Q: The target is an OmpR/PhoB-type domain-containing protein from Clostridia, possibly just one domain of it: MPEKPKVYIQTFYGFDVFVNGRVIYFPSKKSKELLAILVNQRGGSVSLAQVVHILYGNIKESTAKKNIRVVYHRLRRTLEEYGCEEMLIHKRGIFSVHTEWFECDLYEFVKGNETYMTAYTGTYMAEYPWASATIPYLDKIYARMNDNDKTRREIYSEEWIG

The starting design is an 83-residue minibinder: MKSIAEKIVEVFEKKIEEIGVDLKEDVPKLTSLLQKEVAKDADFDVPREDYMAFKKGLENSKTVEEFREKMKKYIKEKNKNLN

Predicted complex (target, then binder):
């Protein structure tokens, strides 16, 4: 691809991917969920065993591993249609994402970006029950930043709203 | 000329009539249907703002009529800003 597309991944409220300002379609629900798992780790490595557990629970591991190869291939094919498959990393059963390939509300929120702080309402990847484990972490960040905002508001003026 | 929000409502009115949906239980299906329709038609370019208004309107509506009224309000506000 001669030009890298602009990719935005939204995790607050629900999980959606936008390429050049347009929401993209994932024909495979499991492929979309696999991407959400990787995005939730914020560039950290996700093992095959972790993916098996989240996506398939208690089914036979050999069957789950075969299914994950298909799911990952479908995910990669979907992203290829939009020119953004290079965000995916897969080596020796380890999955992750290149976090610099896309903008993400979660990532900007964790960095303290004020715009994304006002976008957080306590809802995160609502489609995926396993993602609720991240909410206490996000709530802690939000509460900490609100305490800071309260202090700044008292110092700088009423025009600041936290 | 129809706004993107009007086009979204038209797509979903057709599909709701075809499949008979319960909005509370079928939101993920309807959201996926929107994404599929966007992917089929390059001229159906749905900005993130409009997509999110649709998705939130669906999830916060109990009936098709309630959804339609929310999207009508959204369309009216968008048209005021264009004029």

Where do they meet?

A: The site spans the target's strand residues Y8, Q10, D16 and F18, loop residues including Y13, G21 to F26 and E127, and nearby helices. The binder approaches with its second and third helices and the loop between them. Every structure and binding change here is a computer prediction, not an observation. Each trial mutates the template, meaning the best design so far.

Q: Assess whether Q35E damages binding to the target.

A: It doesn't; predicted binding improves. In the binder's second helix, Q35 hydrogen-bonds to target D16 and rests against V23 and Y25. Glutamate instead lies against I24 and Y25, hydrogen-bonds to the F26 backbone and forms salt bridges with K29 and K32. Those lysines probably outweigh the nearby negative charge of D16 and the loss of binder Y51's contacts with it. E35 enters the template.

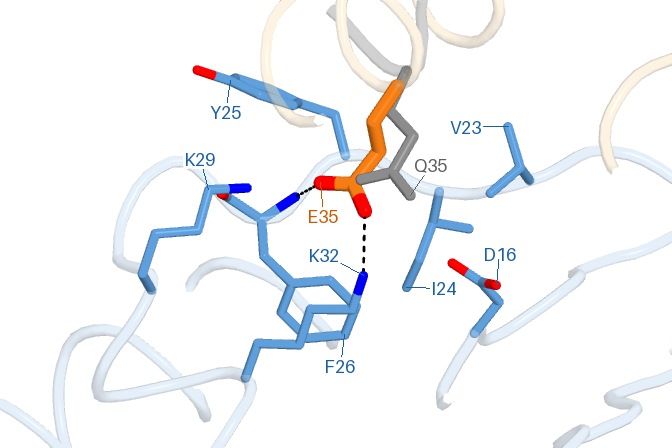
Q35E by target D16, Y25, F26, K29 and K32, with the old side chain gray, the new one orange and target residues blue. Here and below, any dashes link polar atoms that lie close in one sampled model; the text follows the consensus of the predictions, so the two can differ.

Q: If we swap in A39V, does the binder hold onto the target any differently?

A: Yes, its predicted hold weakens. This second-helix alanine sits against target I24 and Y25, whereas valine meets V23 and Y25. Binder K40, D45 and V46 gain contacts, but E35 loses its bond to target F26, K36 leaves Y25 and V38 leaves V23. The branched side chain may be too bulky to let its neighbors settle.

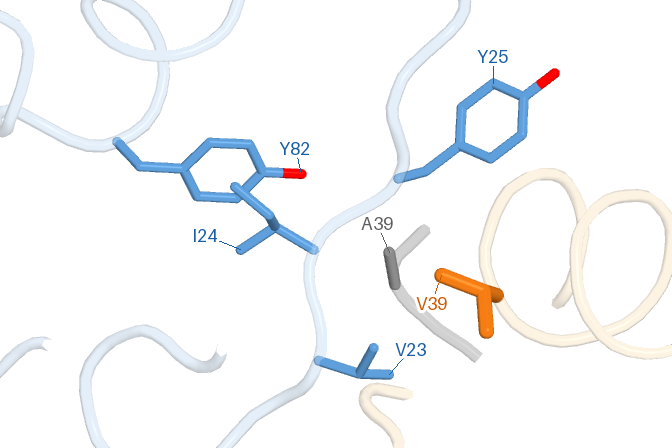
A39V beside target V23, I24 and Y25.

Q: Would K56F be a gain or a loss for binding?

A: A large predicted loss. K56, in the third helix, lies against target Y13. Although phenylalanine could in principle stack there, the variant has no reliable docking arrangement. Lysine's flexible chain may fit better than a rigid ring.

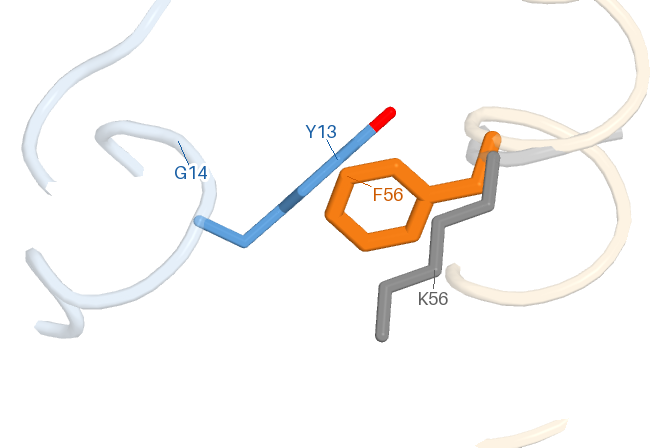
K56F laid onto the template's pose, near target Y13 and G14.

Q: Assess whether D45G/K56I damages binding.

A: It does; predicted binding suffers badly. The binder's loop residue D45 forms a salt bridge with target R22, which glycine scarcely reaches. I56 keeps the contact with target Y13, but binder E35 loses its bond to F26. The missing charge pair is a plausible cause, though the mutations aren't separated.

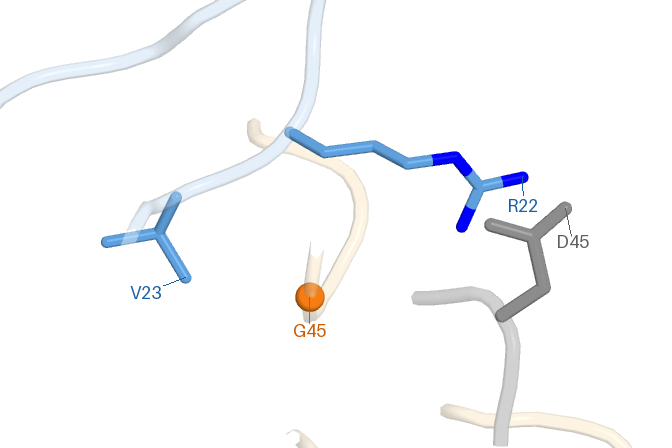
D45G near target R22 and V23, with the old binder laid onto the new pose.

Q: With A39V/V46L, does the binder hold on any differently?

A: Yes, it is expected to hold far less well. In the template, A39 meets target I24 and Y25, while V46 in the loop just grazes G21. With both enlarged, the binder's placement is uncertain. A39V is unfavorable alone, so leucine may add to the harm.

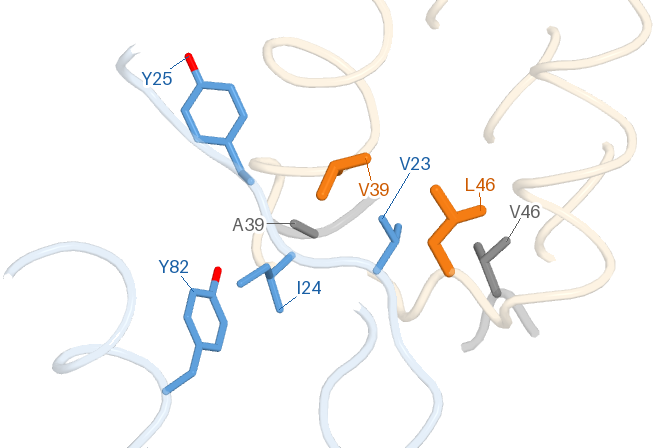
A39V/V46L, with target V23, I24, Y25 and Y82.

Q: Is K36E a gain or a loss?

A: A heavy loss, as computed. K36 in the second helix rests on target Y25, and with glutamate no dependable complex emerges. A long, positively charged side chain may suit that aromatic ring better than a shorter acid.

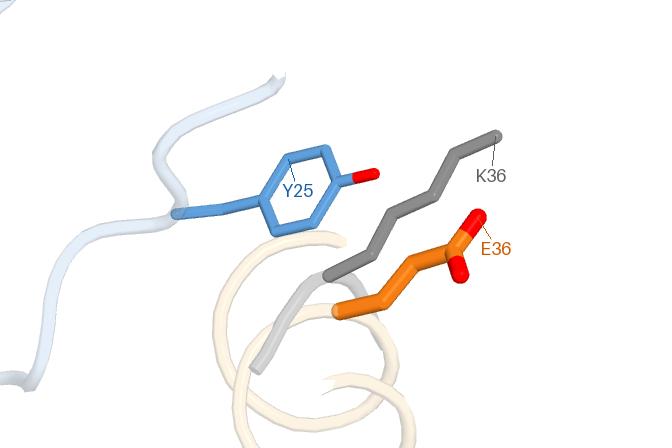
K36E beside target Y25.

Q: Assess whether P47R/Y51F harms binding.

A: It does, severely, in the prediction. Binder P47 only brushes target G21, and arginine likewise skims N20, G21 and R22. In the third helix, F51 keeps tyrosine's contacts with target F18 and V23 and adds D16. However, the binder shifts and E35 loses its bond to F26. Either the lost proline rigidity or the lost hydroxyl could contribute.

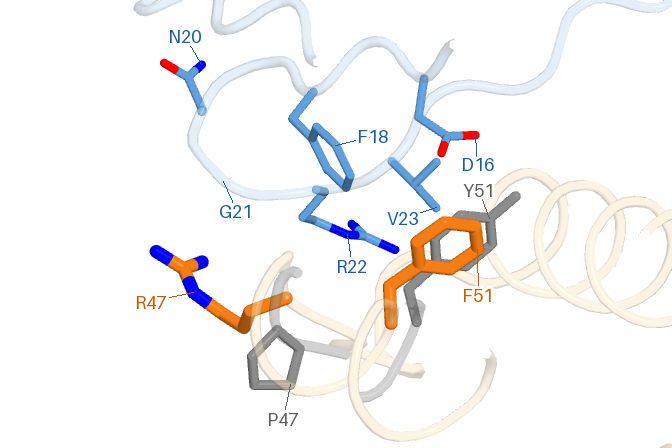
P47R/Y51F near target D16, F18, G21, R22 and V23.

Q: If we swap in R48Y/K56V, does the hold change?

A: Yes, the modelled hold is far weaker. Third-helix R48 lies against target Y8 and F18 and hydrogen-bonds to Q10, while K56 meets Y13. The variant has no trustworthy position. Tyrosine may not reproduce arginine's flexible reach, but K56V could also be responsible.

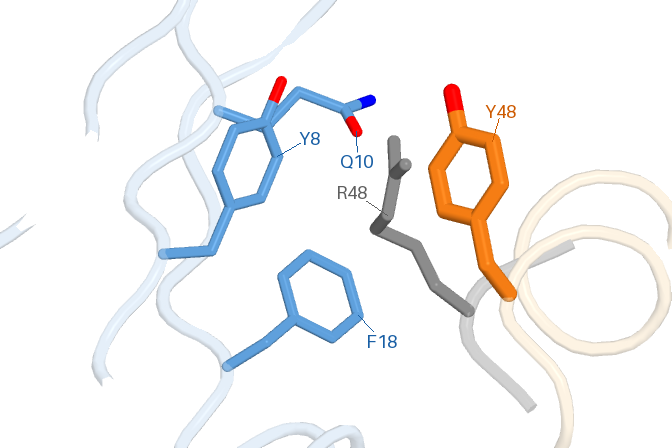
R48Y laid onto the template's pose, by target Y8, Q10 and F18.

Q: Would E35R be a gain or a loss?

A: A steep predicted loss. Binder E35 pairs with target K29 and K32 and bonds to the F26 backbone, and with arginine the docking becomes uncertain. Repulsion from those lysines would fit the order at this position: negative glutamate, then neutral glutamine, then positive arginine.

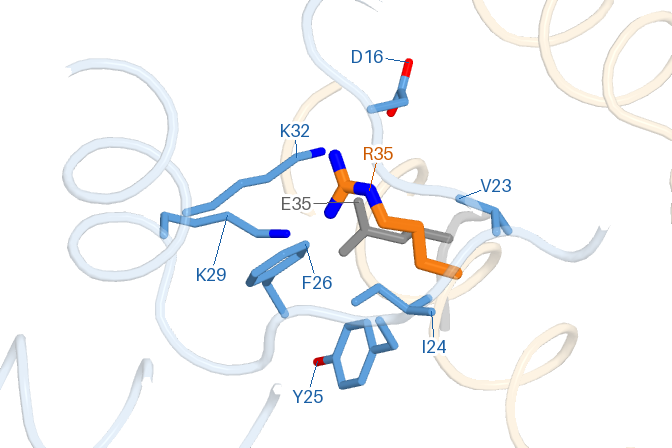
E35R laid onto the template's pose, near target D16, F26, K29 and K32.

Q: Assess whether K36E/K56S damages binding.

A: It does; computed binding drops sharply. These lysines rest on target Y25 and Y13 respectively, and without them no convincing arrangement appears. K36E does that alone, so little can be inferred about serine.

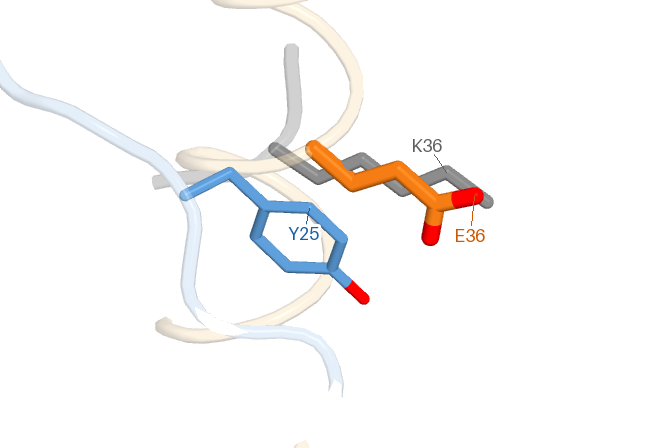
K36E laid onto the template's pose, by target Y25.

Q: Does R48L/Y51F change how the binder holds on?

A: Yes, it is predicted to lose much of its hold. R48 and Y51 share target F18, with R48 also reaching Y8 and Q10, and Y51 reaching V23. The variant can't be placed reliably. Leucine cannot make the hydrogen bond to Q10, which may matter, but neither mutation is isolated.

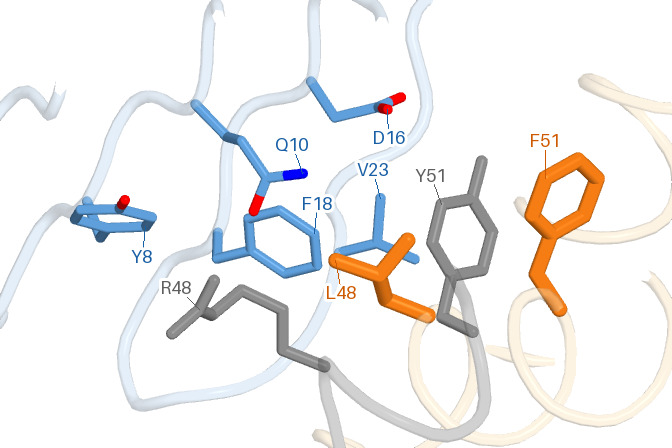
R48L/Y51F laid onto the template's pose, by target Y8, Q10, F18 and V23.

Q: Is K36E/K55N a gain or a loss?

A: A large expected loss. Besides K36 on target Y25, this replaces third-helix K55, which forms salt bridges with target D16 and E127 despite lying near K32. No dependable docking results. Neutral asparagine cannot form those bridges, but K36E could explain the outcome by itself.

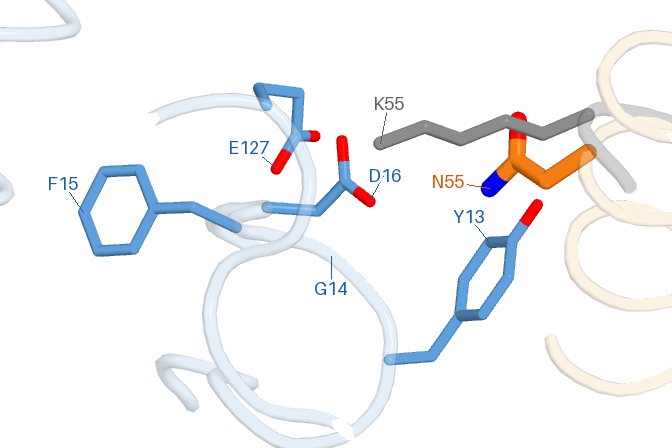
K55N laid onto the template's pose, near target D16 and E127.

Q: Assess whether V38M/R48M hurts binding.

A: It does; modelled binding suffers greatly. Second-helix V38 sits against target V23, and R48 spans Y8, Q10 and F18. The double methionine variant has no clear placement. M38 might crowd V23, while M48 offers length without arginine's hydrogen-bonding tip; their shares are unknown.

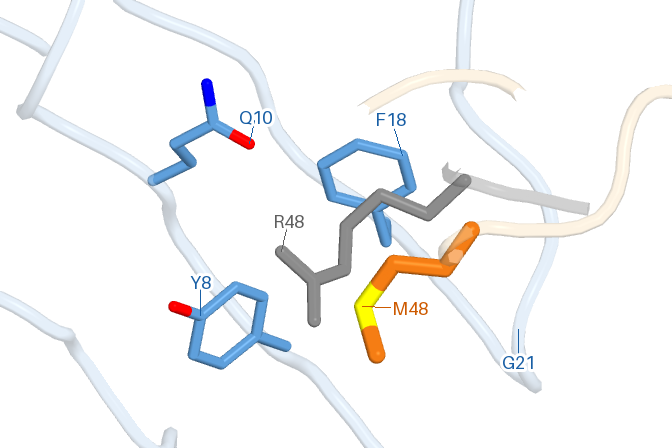
R48M near target Y8, Q10 and F18.

Q: With R48V/Y51R swapped in, is the hold any different?

A: Yes, far weaker by prediction. The template covers target Y8, F18 and V23 with these side chains, and the variant's position is unresolved. Valine probably falls short of Q10, while R51 would bring charge to a nonpolar patch. Either could be costly.

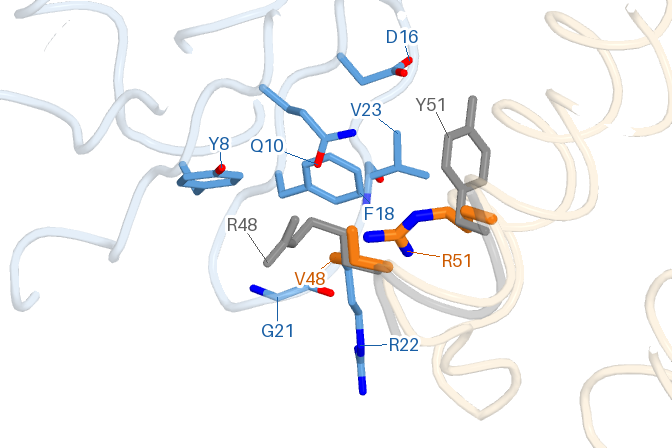
R48V/Y51R laid onto the template's pose, by target Y8, Q10, F18 and V23.

Q: Would S32D be a gain or a loss?

A: A predicted gain. Binder S32, in the second helix, hydrogen-bonds to target K29. Aspartate forms a salt bridge there instead, lies against K29 and Y25, and hydrogen-bonds to Y25. An extra acid seems to suit this positive patch, and D32 joins E35 in the template.

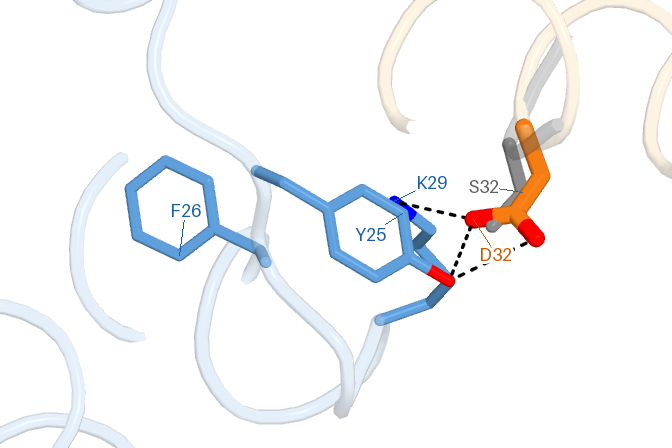
S32D beside target Y25, F26 and K29.

Q: Assess whether D41R/F44L damages binding.

A: It doesn't; predicted binding improves. Both binder loop positions hydrogen-bond to target R22 through their backbones, before and after, and binder K40 gains contact with Y25. The contacts don't readily explain the gain or assign it to either mutation. Both enter the template.

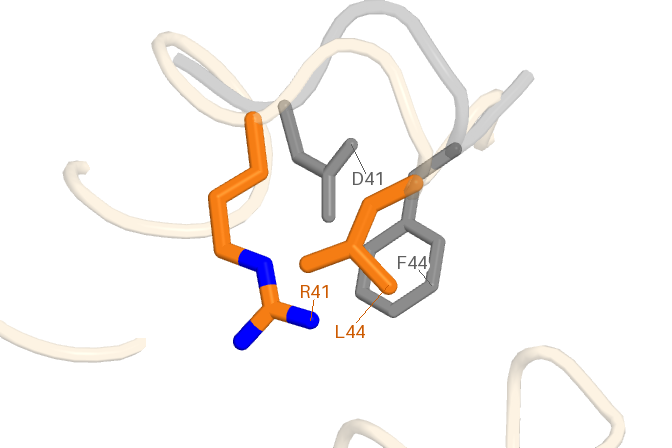
D41R/F44L, with no target residue close enough to be drawn.

Q: Which design is best overall?

A: S32D/Q35E/D41R/F44L, with a confidently modelled interface and far better predicted binding than the start: MKSIAEKIVEVFEKKIEEIGVDLKEDVPKLTDLLEKEVAKRADLDVPREDYMAFKKGLENSKTVEEFREKMKKYIKEKNKNLN

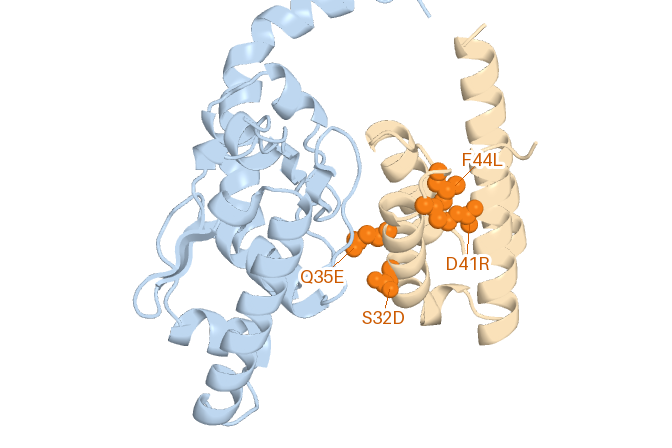
The whole final complex, with the target pale blue, the binder pale orange and side chains that differ from the start as orange spheres.

Q: What does this target want from a binder?

A: The predictions favor acids at binder positions 32 and 35, facing the target's K29 and K32 patch. They favor a small alanine at 39, and lysines at 36 and 56 against target Y25 and Y13. They also favor R41 and L44 together, in a loop whose backbone bonds to target R22.

Other contacts look worth keeping, though none is tested alone. V38 and Y51 supply nonpolar surface for target V23, and Y51 also covers F18. R48 reaches target Y8, Q10 and F18, with M52 and E59 meeting Y13. Complementary charges pair binder D45 with target R22, K55 with D16 and E127, and K40 with E81.

The predictions argue against arginine at 35, glutamate at 36, valine at 39 and phenylalanine at 56, and every combination tried that replaces R48 or Y51 fares much worse.